Engineer: The target is mitochondrial acyl-CoA synthetase family member 3, and the starting design is a 79-residue minibinder.

Target: MHLASKNERKSCDTTCFENGAFKILGRTSVDIIKSGGYKISALEVESCLLRHPDIVECTVLGLPDDVWGERVTAVIVFKKGKEISDAELKAWCKQYIPPYTVPSVIKQVDAIPRNVLGKVNKKEMRAKYASDKN

Starting design: MKRLVKKLMRRLEAAEDNPEKRQKAMEALKKLMKKPVSPSLEEAKKELRRAMFVYEHDPTPETEKRVLKVLRYLKKRLQ

This is the structural model for those sequences.
């Protein structure tokens, strides 16, 4: 094995930037959902959802849950006139991600607030929906 | 506690492919999961939580068997 100082530095930096999900998993706890004793990447779930042709944008959150610690919650904007049922969306997700990572709560909204850099403030979204049992 | 575990195992086995019976069995198991256990059983309780979580999201004979295996272990230890 070569001296891995360049590979370790490039691998860490390159992997973190080129694979944003892993970098974000390592840097922000709001993107790691602890549910049922599992660590679930919100960004991987978001990536799955964005493959759906009728989803315009989404954000995935861990909301408090009395049984599981947190529950995987998807906040989704669908294309106008393209609403689908929760069951259909969950079946779609199961084709691509493990069933236990599929959002158990789906909230359909008109827009997801983003800052000028296009980023969602997940702390604000979590606070907004934390008292909403639906 | 041992009697409750025995009862819940039978309810889970009896639910088979009936979604309503499965949901009721899971609700009862969630109540069991909230009860305190001795420190020597905490790891088994964590495994029960994991098995129940997977079963709720993907109810198959294999995921059911995992829940039952942990429940059987708890039953033997609860004397």

How does it sit?

Analyst: Nothing here is measured in a lab; both the structures and the effects of changes are computed predictions. The binder's third helix lies across target Ser35 to Tyr38, Trp68 and Tyr100. Binder Arg49 and Arg50 hydrogen-bond to the backbones of target Trp68 and Gly37, while the second helix reaches target Val67 and Trp68. Each variant is compared with the baseline, the best design so far.

Engineer: Binder Met52, in the third helix, rests against target Trp68. How would you characterise the outcome of Met52 to Phe?

Analyst: Predicted binding is essentially unchanged, so the baseline stays. Phe also meets Trp68, which gains binder Met26 and Leu29 as neighbours but loses Lys30. Either hydrophobic side chain seems to serve.

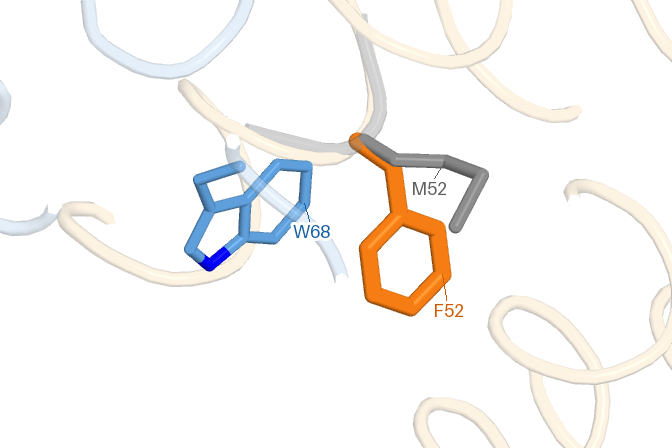
Met52 to Phe beside target Trp68, with the old side chain gray, the new one orange and target residues blue. Dashes in these pictures mark polar contacts in a single prediction; the text goes by what most predictions agree on, which may be fewer bonds.

Engineer: Nearby, binder Phe53 touches target Ser35, Gly36, Tyr38, Trp68 and Tyr100. Would Phe53 to Glu count as affinity maturation?

Analyst: No, predicted affinity erodes sharply, and the change is dropped. No reliable bound arrangement emerges. Burying a charge among aromatic rings is probably costly.

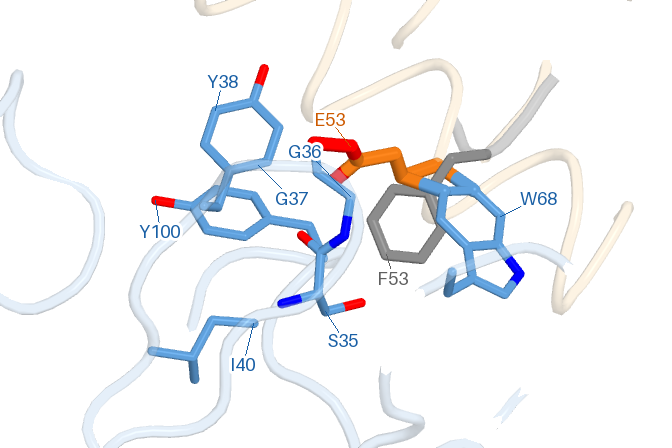
Phe53 to Glu amid target residues including Tyr38, Trp68 and Tyr100.

Engineer: If the binder carried Pro39 to Glu in the third helix, with Glu62 to Ala and Lys75 to Glu in the fourth, would it bind more strongly? None has a lasting target contact.

Analyst: No, binding is expected to stay about the same, and the baseline stands. The replacements also stay clear of the target.

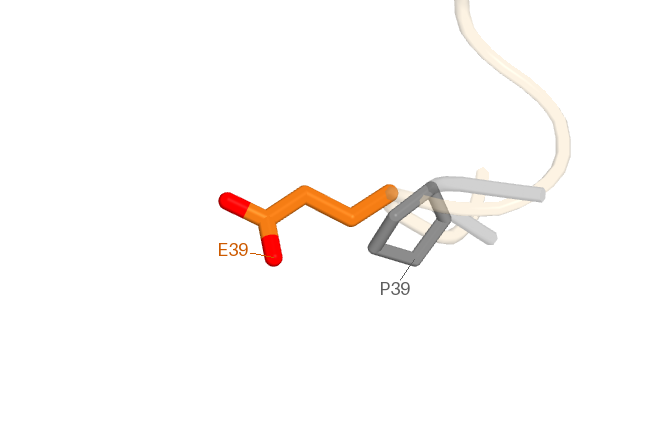
Pro39 to Glu, with no target residue near enough to draw.

Engineer: What is the outcome of Arg49 to Glu, Arg50 to Glu and Met52 to Leu? That replaces both backbone-binding arginines and a contact with target Trp68.

Analyst: Impaired binding is predicted, so none is kept. The complex cannot be placed with confidence. Glutamate cannot donate hydrogen bonds as arginine does, a plausible cause, though the three changes are not separated.

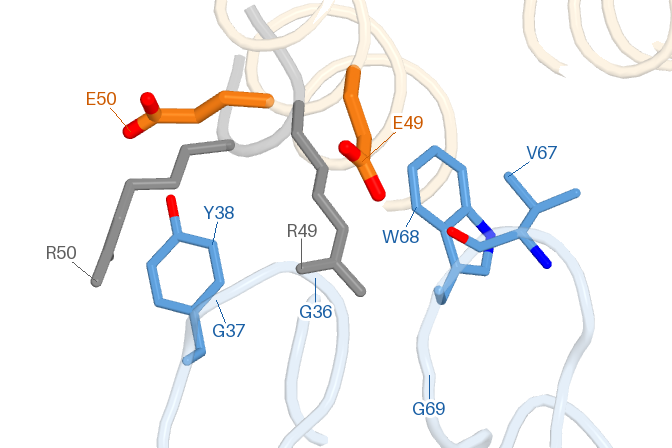
Arg49 to Glu and Arg50 to Glu near target Gly37, Tyr38 and Trp68.

Engineer: Binder Val54, in the third helix, touches target Tyr38. Does Val54 to Leu mature affinity?

Analyst: Yes, predicted affinity rises, and this becomes the baseline. Leu keeps Tyr38 and reaches target Tyr100, while binder Met26 joins target Trp68. The longer side chain probably fills space between the two tyrosines.

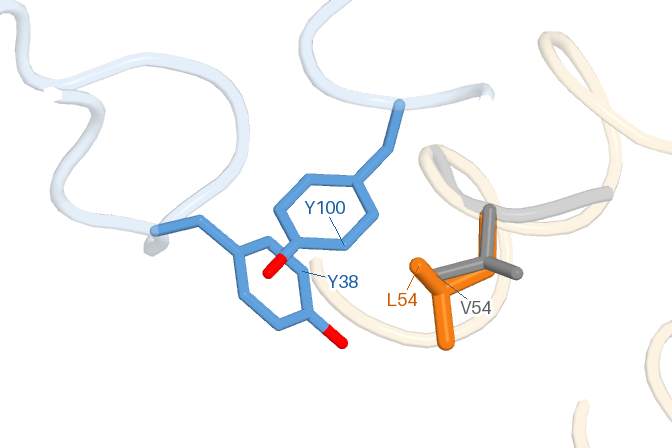
Val54 to Leu beside target Tyr38 and Tyr100.

Engineer: Would Met26 to Asp, Arg50 to Val and Asp58 to Gly strengthen binding? Met26 meets target Trp68, Arg50 holds Gly37 and Tyr38, and Asp58, in a loop, touches Pro99.

Analyst: No, it is expected to weaken greatly, and all three are discarded. There is no dependable docked structure. Losing Arg50's hydrogen bond may contribute, but so may putting a charge near Trp68 or loosening the loop.

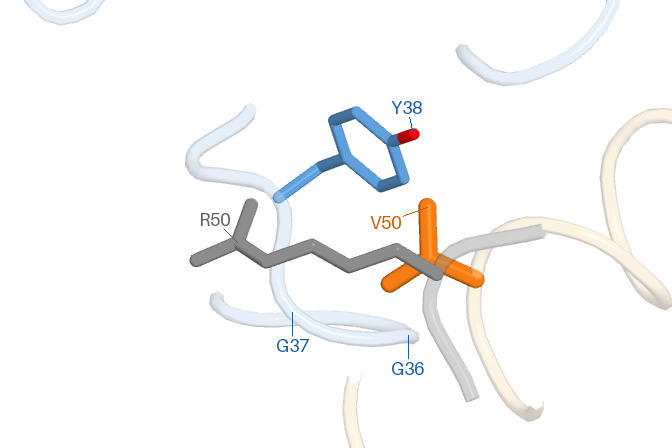
Arg50 to Val, laid onto the earlier design's pose, near target Gly36, Gly37 and Tyr38.

Engineer: Binder Glu56, in the third helix, lies against target Trp68 and now forms a salt bridge with target Arg71. Characterise Glu56 to Tyr.

Analyst: Improved binding is predicted, and it joins the baseline. The salt bridge goes, Tyr stays against Trp68, and binder Leu29 replaces Lys30 beside that ring. An aromatic face probably offers the tryptophan more than the charge pair was worth.

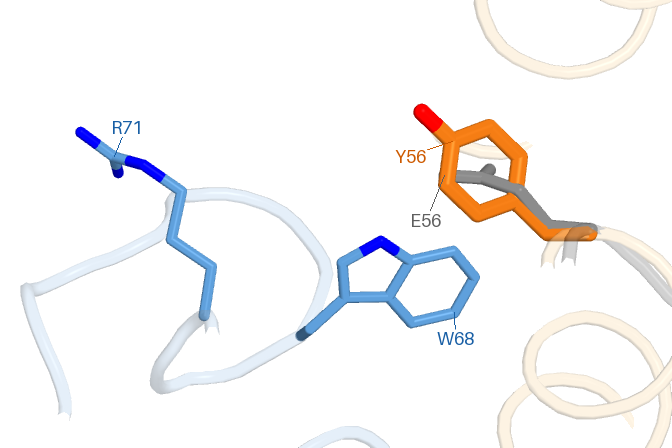
Glu56 to Tyr with target Trp68 and Arg71.

Engineer: Is the combination of Lys35 to Arg, Met52 to Phe and Arg66 to Lys affinity-maturing? Binder Lys35 is in a loop off the interface, Met52 touches target Trp68, and binder Arg66 now only grazes target Tyr38.

Analyst: Yes, in the prediction, and all three carry forward. Phe52 keeps Trp68, neither Arg35 nor Lys66 holds a contact, and binder His57 leaves target Pro99. Phe52 might suit the new Tyr56, but it was neutral alone earlier, so the credit cannot be assigned.

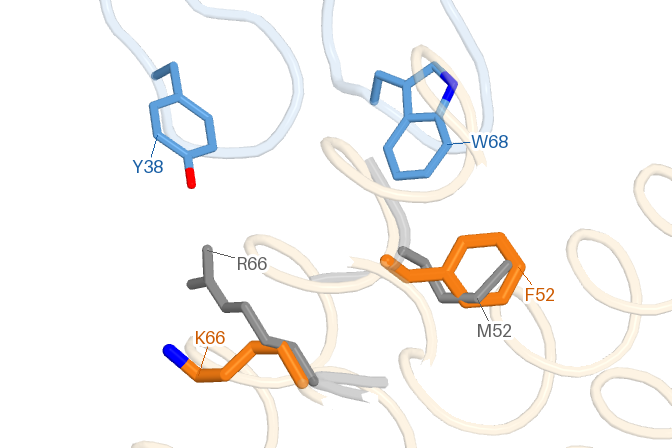
Met52 to Phe and Arg66 to Lys with target Trp68 and Tyr38.

Engineer: Binder Phe53 still sits among target Ser35, Gly36 and the three aromatics. Would Phe53 to Met bind more tightly?

Analyst: No, modelled binding weakens, so Phe stays. Met touches the same residues, binder Arg50 adds a backbone hydrogen bond to target Tyr38, and binder His57 regains Pro99. The contacts don't explain the loss; a rigid ring may simply fill this space better.

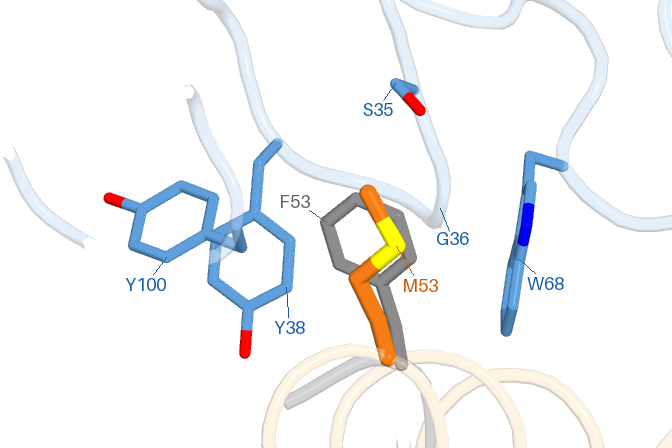
Phe53 to Met among target Ser35, Gly36, Tyr38, Trp68 and Tyr100.

Engineer: How do Met26 to Gln, Leu29 to Phe and Arg49 to Val fare? All three old residues touch target Trp68, with Met26 also on Val67 and Arg49 bonded to Trp68's backbone.

Analyst: Predicted binding is impaired, and the baseline holds. Gln26 only brushes Val67 and Trp68, Phe29 contacts both, and Val49 meets only Gly36. Weaker enclosure of Trp68 and the lost hydrogen bond may both matter.

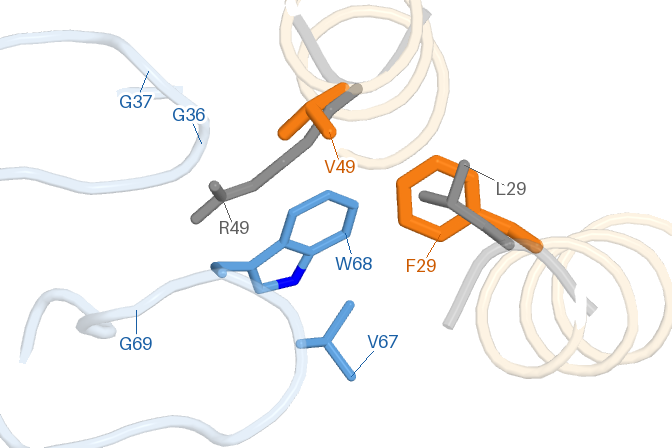
Arg49 to Val and Leu29 to Phe near target Gly36, Val67 and Trp68.

Engineer: Would Phe52 to Ser, Phe53 to Leu and Leu54 to Ile mature affinity? Phe52 covers target Trp68, Phe53 fills its central site, and Leu54 spans target Tyr38 and Tyr100.

Analyst: No, computed affinity falls steeply, and they are dropped. Ser52 still touches Trp68, but Leu53 loses Ser35 and Gly36, Ile54 loses Tyr100, and the second helix's contacts rearrange. Together they probably leave the aromatic patch underfilled.

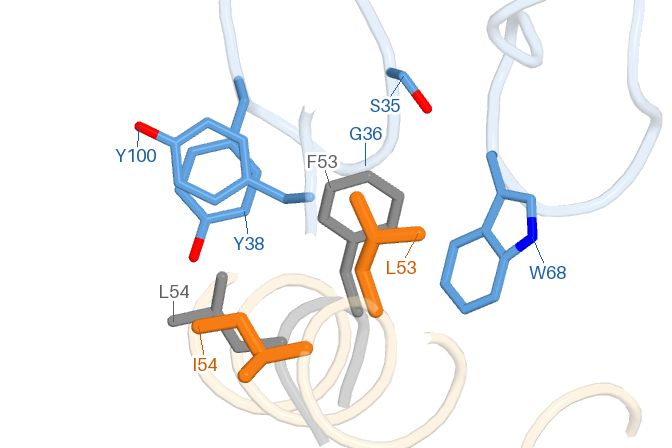
Phe53 to Leu and Leu54 to Ile near target Tyr38, Trp68 and Tyr100.

Engineer: If the binder carried Leu32 to Phe, in the second helix, and Lys75 to Glu, would binding get stronger? Neither has a persistent target contact.

Analyst: Yes, it is predicted to, and both enter the baseline. Neither new residue engages the target. Binder Lys34 gains a salt bridge with target Asp66, while binder Met26 and Leu29 lose their contacts. The effect may be indirect, through a shift of the second helix.

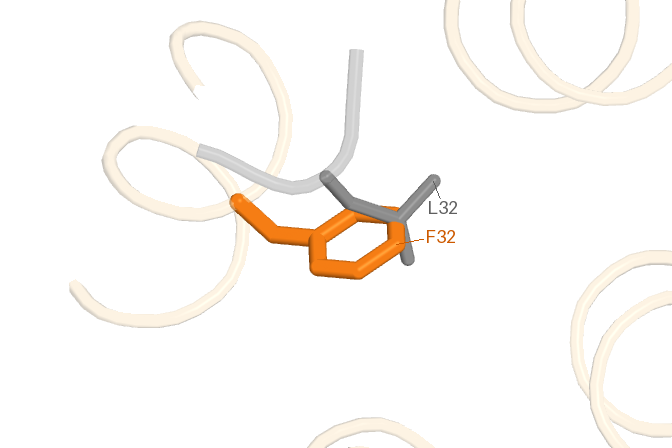
Leu32 to Phe, with no target residue within drawing range.

Engineer: What about Lys34 to Leu, Glu42 to Lys and Leu78 to Ala? Lys34 makes that salt bridge from the second helix; the other two are off the interface.

Analyst: Predicted binding improves, and all three are kept. Leu34 lies against target Asp66 and Val67, while Lys42 and Ala78 stay off the target. Nonpolar contact with this loop may outweigh an exposed salt bridge, though Leu34 is not tested alone.

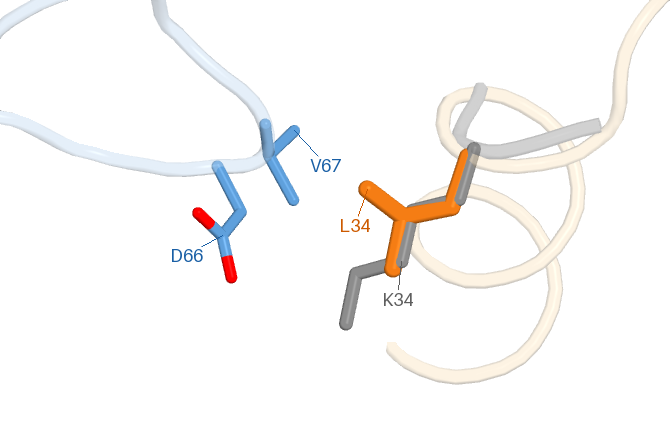
Lys34 to Leu beside target Asp66 and Val67.

Engineer: Do Arg49 to Lys and Phe53 to Ser mature affinity? Arg49 now rests on target Gly36 and Trp68, and Phe53 has its usual partners.

Analyst: No, predicted affinity drops sharply, so both are rejected. Lys49 keeps the same neighbours, but Ser53 loses Ser35, Gly36 and Tyr100. The missing ring is the likelier cause, given the single changes at that position.

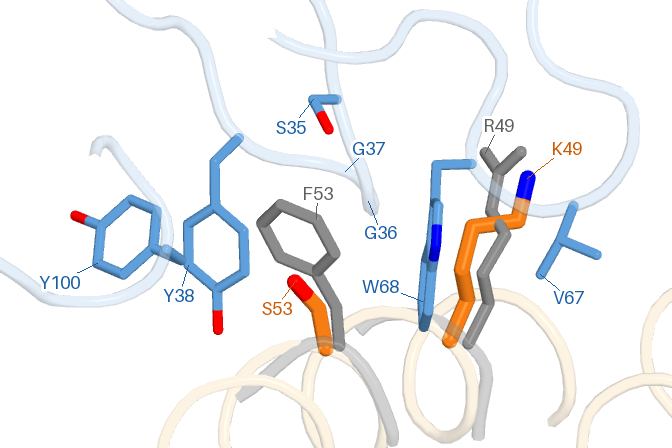
Phe53 to Ser and Arg49 to Lys near target Gly36, Tyr38, Trp68 and Tyr100.

Engineer: Would Leu34 to Arg with Leu54 to Phe strengthen binding? Leu34 touches target Asp66 and Val67, and Leu54 the two tyrosines.

Analyst: No, it is expected to weaken substantially, and the baseline remains. Arg34 pairs with Asp66 and touches Val67, and Phe54 keeps both tyrosines, but binder Arg50 loses target Gly37, hydrogen bond included. Phe54 may crowd its neighbours, or the charge at 34 may fit poorly.

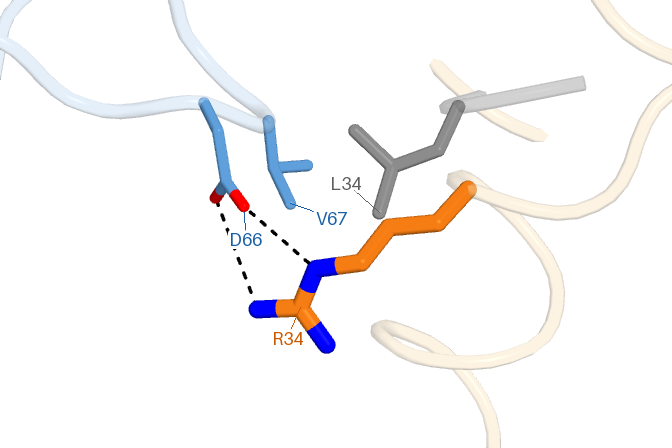
Leu34 to Arg beside target Asp66 and Val67.

Engineer: Characterise Leu34 to Lys, Tyr56 to Met and Glu64 to Ile. Leu34 sits on that same loop, Tyr56 on target Trp68, and Glu64, in the fourth helix, has no steady partner.

Analyst: Predicted binding is severely impaired, and none is retained. Lys34 restores the Asp66 salt bridge and touches Val67, Met56 still meets Trp68, and Ile64 stays clear. Losing leucine at 34 or the ring at 56 could each contribute.

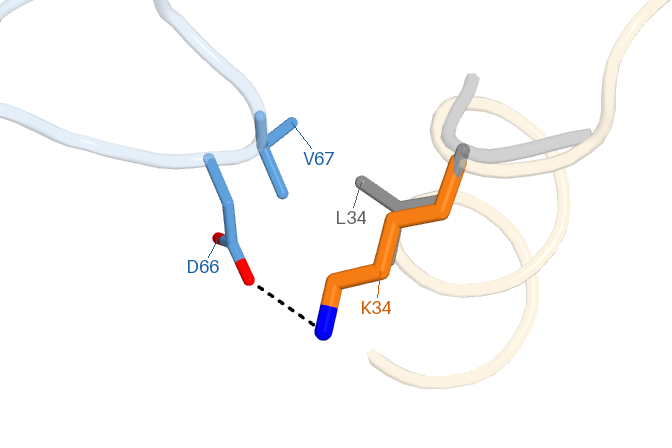
Leu34 to Lys beside target Asp66 and Val67.

Engineer: Which design comes out best overall?

Analyst: The baseline that took in Lys34 to Leu, Glu42 to Lys and Leu78 to Ala. It also carries Phe32, Arg35, Phe52, Leu54, Tyr56, Lys66 and Glu75. Its predicted binding is far better than the start's, with a confidently modelled interface.

Final design: MKRLVKKLMRRLEAAEDNPEKRQKAMEALKKFMLRPVSPSLKEAKKELRRAFFLYYHDPTPETEKKVLKVLRYLEKRAQ

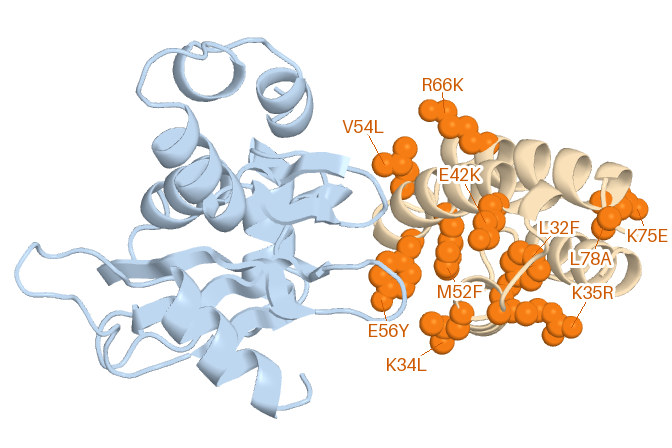
The final complex, target pale blue and binder pale orange, with side chains that differ from the start as orange spheres.

Engineer: So what does this target want from a binder?

Analyst: The predictions favor close hydrophobic cover of target Tyr38, Trp68 and Tyr100. On the binder, that means Phe53 at the centre, Leu54 spanning the tyrosines and Tyr56 against Trp68, where either Phe or Met can serve at 52. With less certainty, since they change only in groups, they favor Arg49 against Trp68, Arg50 bonded to Gly37's backbone and Leu34 on the Asp66 and Val67 loop. They argue against charged, small or flexible residues at 53, against reversing both arginines' charge, and against preserving a salt bridge at the expense of nonpolar packing.